# Side-chain replacements in a minibinder against a YceI-like protein

The target was a lipid/polyisoprenoid-binding YceI-like domain-containing protein from the Terrabacteria group.

Target sequence: MTTGIAKGLTAGTWVIDPAHSTVGFSVRHLMVSKVRGRFTDFDGKLVIGADGTASAEAAIRVDSVTTDNEQRDAHLRTADFFHAAEFPEMTFKSTGFRVDGENFVVDGEFTVRGNTKPVSLDVEFLGVNPGMGQGEVAGFEAKTVVSRRDFGLDIDMPLPDGGAVIGDKITLTLEVEVVKQAS

Starting binder: SAQAYLDHLAEQFDNVASFDKAEKDKLLRDSVIFLWLVEDPELKARVAALVERMFDEAEANGYADLVEKYR

Predicted complex (target, then binder):
């Protein structure tokens, strides 16, 4: 991050370990319930420069979406939602890092269904461990809220007395471990 | 409410004879999406029954391709 802010997060390339990471989302429906899901196929990296600069990027395969309901998951992959056949990946590329006490904010560009929008991730750094011989491991938790309509997921099913069957705001919740690379 | 949205879909279906293909497509799409979101078993069964009536209407009126799309 900025110099000295994330203790133990040393210069180098840190790669997401998907086996120990979660890319999750939730949306409210009918005002009382949540649909929760996750993506199971993703990669990314965090590059820390010798000067303390940082950059982060990630790619998520949209066809890996699961809500533990096979028919809903298949529908989510269609042109009604993610249109995975035409837009197989969601991507994130950082544009800036801002310190907020012991937490920080990662600003970046998020691309979904061919639409790129600025987003800000509220990040908590959890620390660094020696990694059991595979390189140092750093942990993070991140959250943000996005509008699905901003990304063209804009099916509108209005309720007769106001509101919508599917909420516009999607909560993204990330639990990420990164492993420092030897190079 | 979920019941209110089911009533809305049923009201739309009452007028389905006047719908063009794009309007029938949208009604089916929204009804199938709603079906996947409803978790209450009794309400889900009622939505499923309405969707089956929509499929029957579409087949009877020459829009079997819409049924194949959503079934």

All structures and changes in binding were computed, not measured.

## 1. Phe34→Met/Leu35→Arg

In the binder's second helix, Phe34 lay against target Leu30, while Leu35 had no steady contact. The candidate was predicted to improve binding and became the running best.

Met34 met target Met157 and Val165 instead, and Arg35 grazed target Gln71. Binder Trp36 gained a hydrogen bond to target His75 and contact with Phe81, but lost its packing on Gln71. Flexible methionine may have suited the nonpolar loop surface, although neither replacement was tested alone.

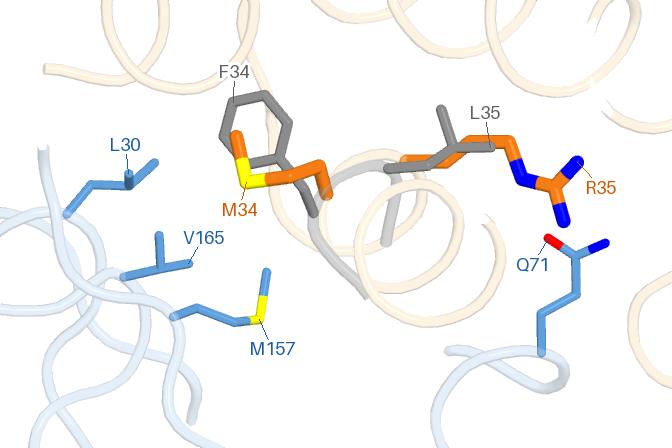
Phe34→Met/Leu35→Arg is shown with target Leu30, Gln71, Met157 and Val165 (old side chains gray, new ones orange, target residues blue). The close-ups each come from a single predicted structure, whose polar contacts are dashed; a bond that most other predictions lack is treated as absent in the text.

## 2. Tyr5→Ile/Arg35→Trp

Tyr5, in the binder's first helix, covered target Met157, Pro158, Leu159 and Val165; Arg35 only brushed target Gln71. This pair was expected to reduce affinity and was not kept.

Trp35 settled against Gln71, but Ile5 retained only Leu159 and Val165, and binder Ile33 lost target Ile155. Isoleucine was probably too short to span the patch covered by the tyrosine ring.

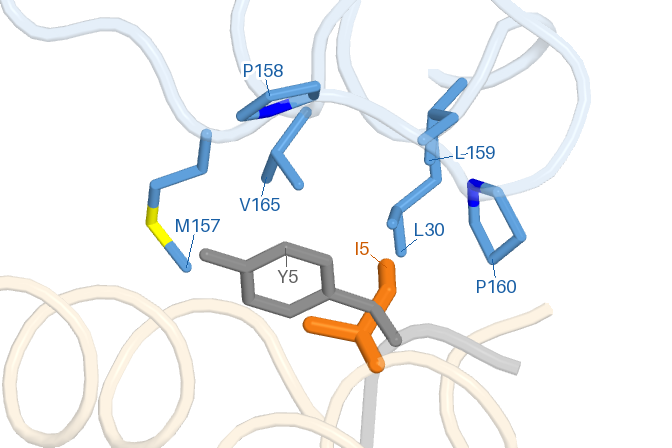
Tyr5→Ile is shown beside target Met157, Pro158, Leu159 and Val165.

## 3. Tyr5→Phe/Met34→Glu/Leu37→Val

Binder Tyr5 and Met34 shared target Met157 and Val165, and second-helix Leu37 rested on target His29. The replacements were predicted to impair binding severely and were discarded.

No reliable complex emerged. Placing a glutamate's charge against nonpolar side chains was a plausible cost, but the lost hydroxyl and shortened leucine could also have mattered.

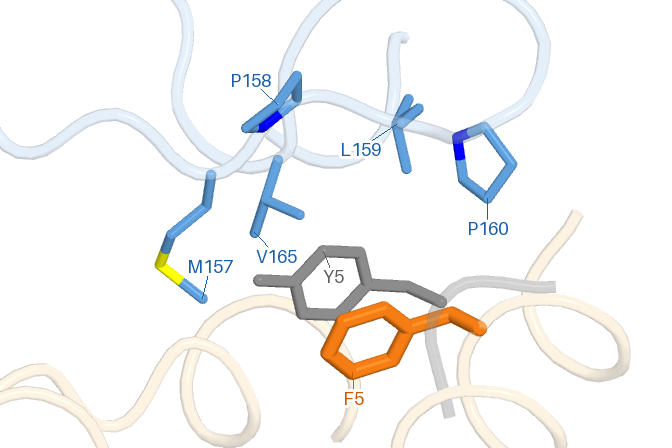
Tyr5→Phe is overlaid on the earlier design's pose, near target Met157, Leu159 and Val165.

## 4. Arg29→Tyr/Val32→Leu/Arg35→Leu

Along the binder's second helix, Arg29 contacted target Asp80 and Ile155, while Val32 and Arg35 skimmed target His75 and Gln71, respectively. A large reduction in affinity was expected, so the running best stood.

The binder's placement was uncertain. Arginine offers both a hydrocarbon stem and a positive tip, and tyrosine may have been a poorer match for a site combining isoleucine and aspartate.

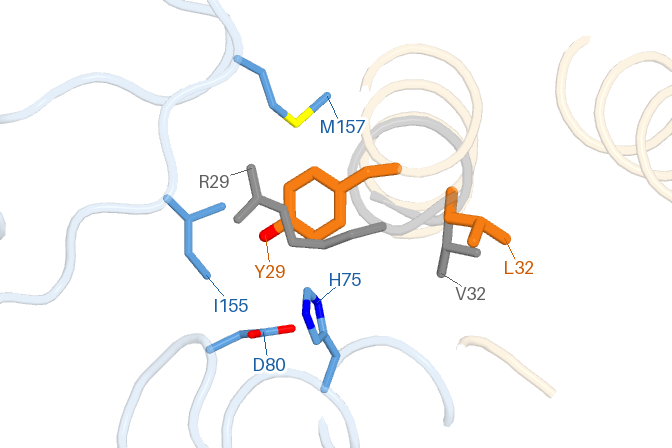
Arg29→Tyr/Val32→Leu is shown with target His75, Asp80 and Ile155.

## 5. Ala2→Val/Ala4→Leu/Met34→Glu

The binder's first-helix Ala2 and Ala4 touched target Leu30 and Pro160, respectively, and Met34 lay on target Met157 and Val165. This candidate was predicted to diminish binding sharply and was dropped.

It could not be positioned with confidence. Glu34 again introduced charge at a nonpolar patch, though crowding from the two enlarged side chains remained possible.

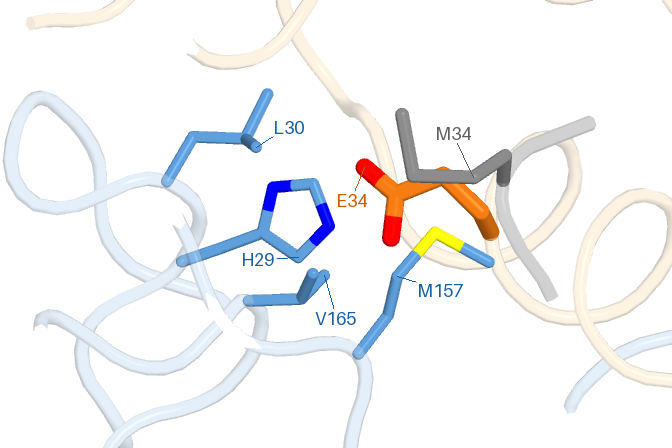
Met34→Glu is shown near target Leu30, Met157 and Val165.

## 6. Tyr5→Lys/Asp30→Leu/Ile33→Val

Binder Tyr5 and second-helix Asp30 both contacted target Met157, while Ile33, a turn further along, reached target His75, Phe81, Ile155 and Met157. The combination was predicted to impair binding greatly and was set aside.

Modelling gave no dependable arrangement. Lysine exchanged a ring for a charged chain and valine removed a carbon from a central contact, both of which could have weakened hydrophobic packing.

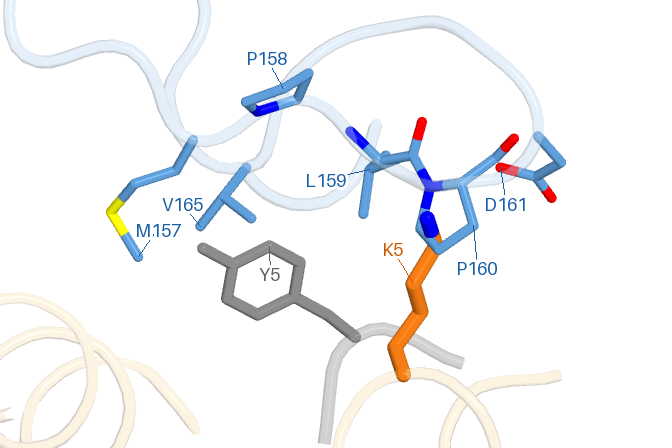
Tyr5→Lys is laid onto the earlier design's pose, beside target Met157, Leu159 and Asp161.

## 7. Ala2→Lys/Ile33→Met/Leu37→Trp

Binder Ala2 adjoined target Leu30, Ile33 sat in the cluster around target Phe81, and Leu37 leaned on target His29. Affinity was expected to fall steeply, and the candidate went no further.

Its contacts could not be assigned reliably. Methionine lacks isoleucine's compact branching and tryptophan is much bulkier than leucine, so a shape mismatch was possible, as was a penalty for lysine beside Leu30.

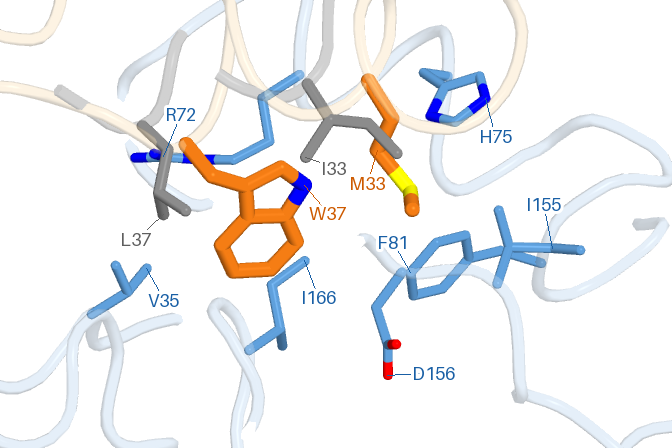
Ile33→Met/Leu37→Trp is shown with target His75, Phe81, Ile155 and Ile166.

## 8. Ser1→Asn/Ala2→Gly/Tyr5→Trp

At the binder's N-terminus, Ser1 grazed target Leu30 and Leu159, Ala2 rested on Leu30, and Tyr5 spanned the target loop patch around Met157. These replacements were predicted to diminish binding markedly and were not retained.

Asn1 and Gly2 made only faint contact with target Met31, and Trp5 kept Met157 alone. The larger ring may have fitted poorly, or glycine may have loosened the start of the helix.

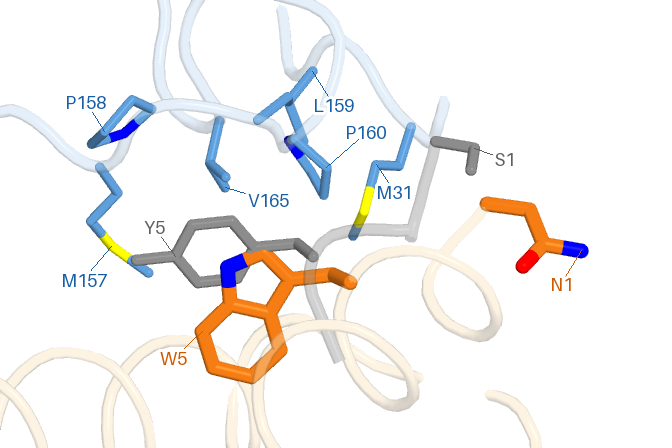
Ser1→Asn/Tyr5→Trp is shown with target Met31, Met157, Leu159 and Val165.

## 9. Tyr5→Ile/Tyr70→Lys

Binder Tyr5 lay across target Met157, Pro158, Leu159 and Val165, and fourth-helix Tyr70 packed against target His75. The pair was expected to reduce affinity substantially, leaving the running best unchanged.

Lys70 kept His75 and formed a salt bridge with target Asp80, but binder Asp25 came close to that same negative charge. Ile5 again held only Leu159 and Val165. Binder Ile33 traded target His75 for Ile166, and Met34 lost target Val165. The salt bridge apparently could not offset the repulsion and lost packing.

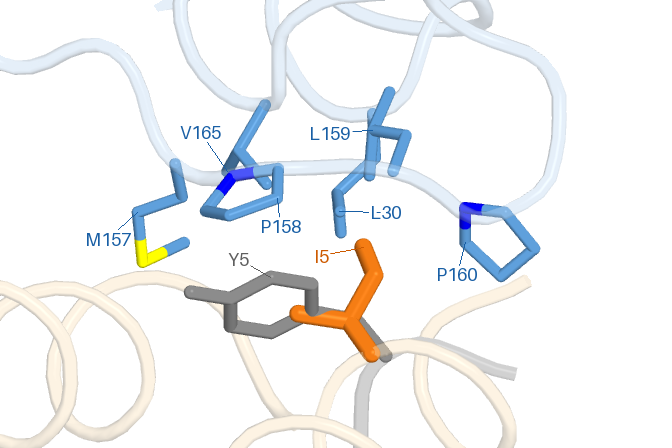
Tyr5→Ile is shown against target Met157, Pro158, Leu159 and Val165.

## 10. Tyr5→His/His8→Phe/Leu37→Ile

In the binder's first helix, Tyr5 covered the patch around target Met157 and His8 lightly touched target Pro160; Leu37 met target His29. Binding was predicted to be strongly impaired, and the set was discarded.

No trustworthy binding mode was found. Histidine's smaller, more polar ring may have suited the patch poorly, although the other replacements confounded that reading.

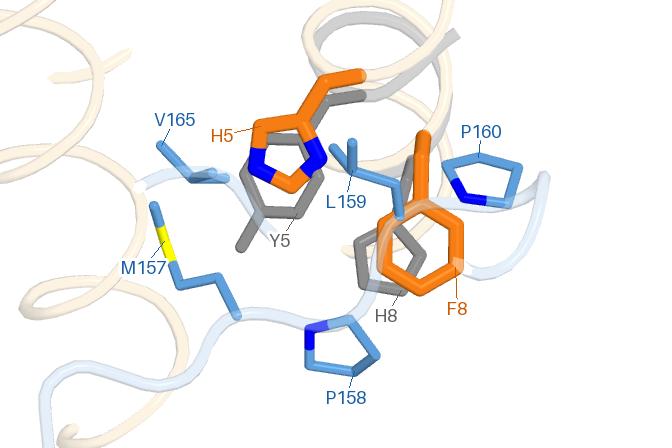
Tyr5→His/His8→Phe is shown near target Met157, Leu159 and Pro160.

## 11. Ser1→Phe/Tyr5→Asp/Arg29→Leu

Binder Ser1 brushed target Leu30 and Leu159, Tyr5 lay on the nonpolar target loop, and Arg29 contacted target Asp80 and Ile155. The candidate was predicted to diminish binding greatly and was abandoned.

The complex remained ill defined. Aspartate put a short, charged group on a hydrophobic surface, and leucine removed the positive charge beside Asp80; either might have been costly.

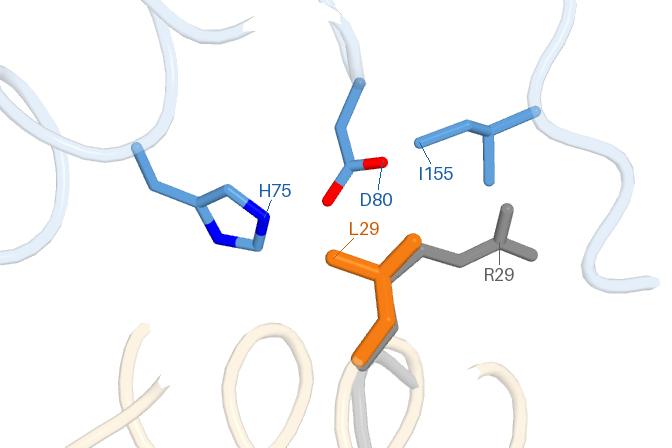
Arg29→Leu is superimposed on the earlier design's pose, with target His75, Asp80 and Ile155.

## 12. Tyr5→Phe/Asp30→Leu/Ile33→Val

Binder Tyr5, Asp30 and Ile33 converged on target Met157, with Ile33 also reaching target His75, Phe81 and Ile155. A large loss of affinity was expected, and the running best was retained.

The model again gave no secure placement. Having phenylalanine instead of lysine at position 5 did not rescue candidate 6, which cast suspicion on Leu30 or Val33 in the binder without clearing Phe5.

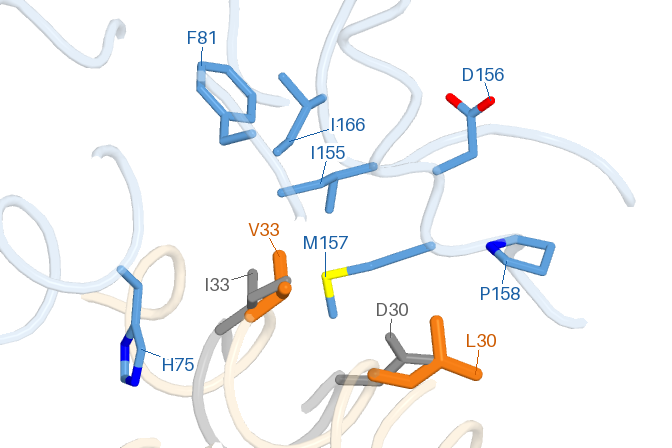
Asp30→Leu/Ile33→Val is shown with target His75, Phe81, Ile155 and Met157.

## 13. Asp30→Asn/Leu43→Gln/Lys69→Gln

Binder Asp30 rested against target Met157, whereas third-helix Leu43 and fourth-helix Lys69 had no consistent target contact. Together, the replacements were predicted to boost binding, and this candidate became the running best.

Asn30 preserved the Met157 contact, Gln43 still made none, and Gln69 grazed target Thr78 and Asp80. Binder Leu37 additionally reached target Leu30. A neutral amide may have sat more comfortably than a carboxylate beside methionine, but its contribution was not isolated.

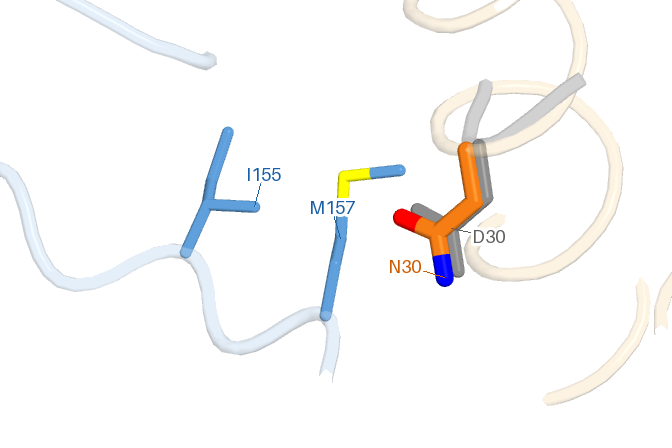
Asp30→Asn is shown with target Ile155 and Met157.

## 14. Ala4→Glu/Ile33→Leu/Leu37→Thr

Binder Ala4 touched target Pro160, Ile33 occupied the cluster around target Phe81, and Leu37 bridged target His29 and Leu30. The candidate was expected to reduce affinity sharply and was not carried forward.

No convincing complex resulted. Leucine moved the branch point at position 33, while glutamate and threonine added polarity at packing sites, so several causes were plausible.

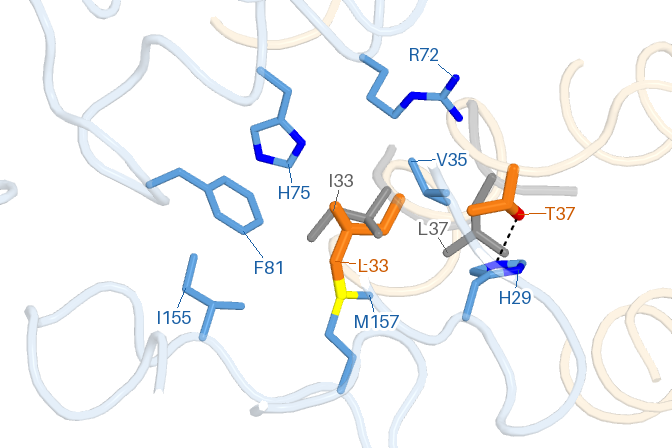
Ile33→Leu/Leu37→Thr is shown with target His29, His75, Phe81 and Ile155.

## 15. Ser1→Asn/Arg29→Glu/Tyr70→Phe

Binder Ser1 skimmed target Leu30, Leu159 and Asp161. Arg29 contacted target Asp80 and Ile155, and Tyr70 lay on target His75 while hydrogen-bonding to Asp80. The set was predicted to impair binding severely and was dropped.

The binder's orientation was unresolved. Glu29 probably repelled Asp80, and Phe70 lacked the hydroxyl needed to bond with it.

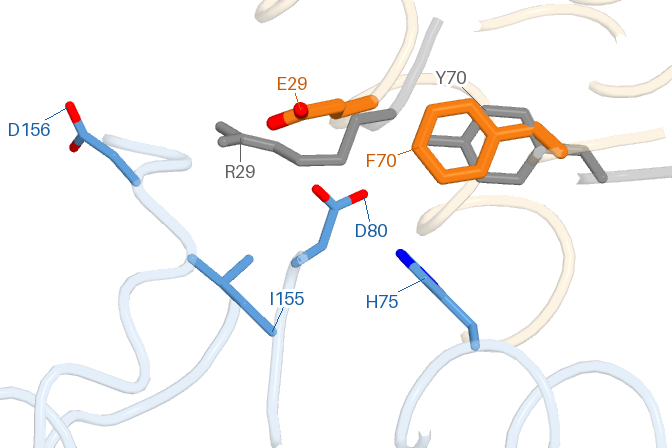
Arg29→Glu/Tyr70→Phe is shown with target His75, Asp80 and Ile155.

## 16. Ser1→Leu/Ala4→Pro/Ala64→Gly

Binder Ser1 made only glancing contacts with target Leu30, Leu159 and Asp161, Ala4 met target Pro160, and Ala64, in a loop, had no steady partner. These replacements were expected to enhance affinity and gave a new running best.

Leu1 packed against target Val32, Pro4 kept Pro160, and Gly64 remained without a partner. Binder Gln69 settled onto target Thr78. Leucine may have added useful hydrophobic contact, and proline is often tolerated in a helix's first turn, but their effects could not be separated.

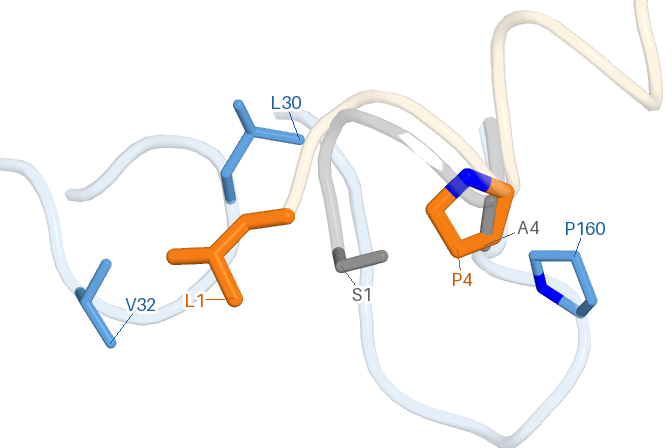
Ser1→Leu/Ala4→Pro is shown with target Leu30, Val32 and Pro160.

## 17. Ala2→Val/Lys26→Phe/Arg35→His

Binder Ala2 and second-helix Lys26 and Arg35 only brushed target Leu30, Asp156 and Gln71, respectively. The candidate was predicted to diminish binding strongly and was not adopted.

It yielded no reliable pose, which such light contacts did not readily explain. Losing a positive charge near Asp156 may have contributed.

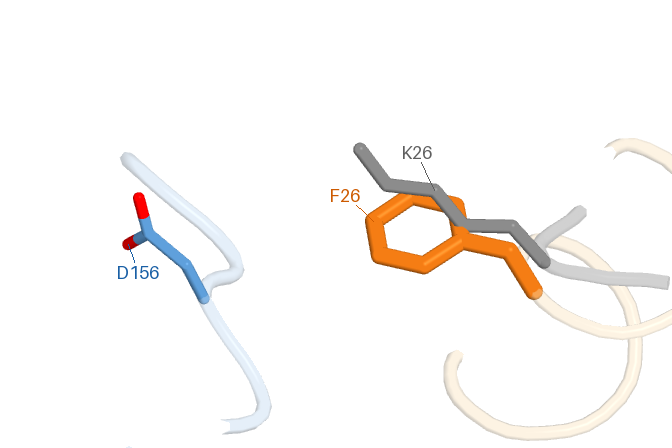
Lys26→Phe is overlaid on the earlier design's pose, beside target Asp156.

## The final design and what the target favored

Candidate 16 was the best overall, combining its replacements with those of candidates 1 and 13. It was predicted to bind far better than the starting design, with a confidently modelled interface.

Final binder: LAQPYLDHLAEQFDNVASFDKAEKDKLLRNSVIMRWLVEDPEQKARVAALVERMFDEAEANGYGDLVEQYR

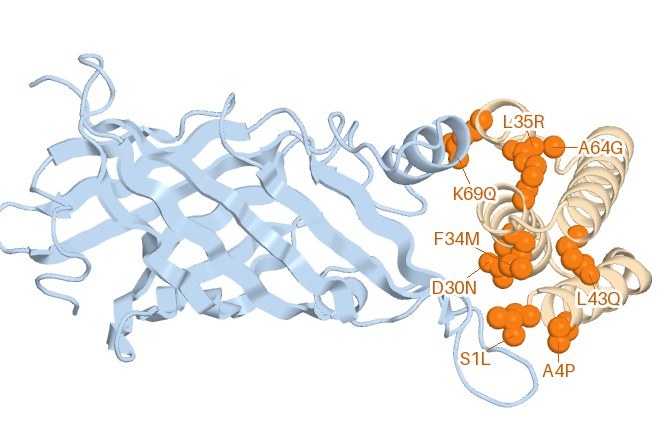
The final complex is shown with the target pale blue, the binder pale orange and side chains that differ from the start as orange spheres.

The predictions favored a hydrophobic centre around target Met157. Binder Tyr5 covered Met157, Leu159 and Val165, supported by flexible Met34 and neutral Asn30. Compact, branched Ile33 joined target His75, Phe81, Ile155, Met157 and Ile166. Binder Trp36 lay against target Gln71, Arg72 and Phe81 and hydrogen-bonded to His75, which binder Val32 also contacted.

At the edges, the favored design placed nonpolar side chains on nonpolar partners: binder Leu1 on target Val32, Pro4 on target Pro160, and Leu37 on target Leu30 and adjacent His29. Target Asp80 was met by positive Arg29 and the hydroxyl of Tyr70, with binder Gln69 on nearby target Thr78.

Every candidate that replaced binder Tyr5, Arg29, Ile33, Leu37 or Tyr70 was predicted to bind less well, although each carried several replacements. The predictions therefore favored preserving those side chains and avoiding charge at binder positions 5 and 34, acidic groups near target Asp80, and changes of shape at binder positions 33 and 37.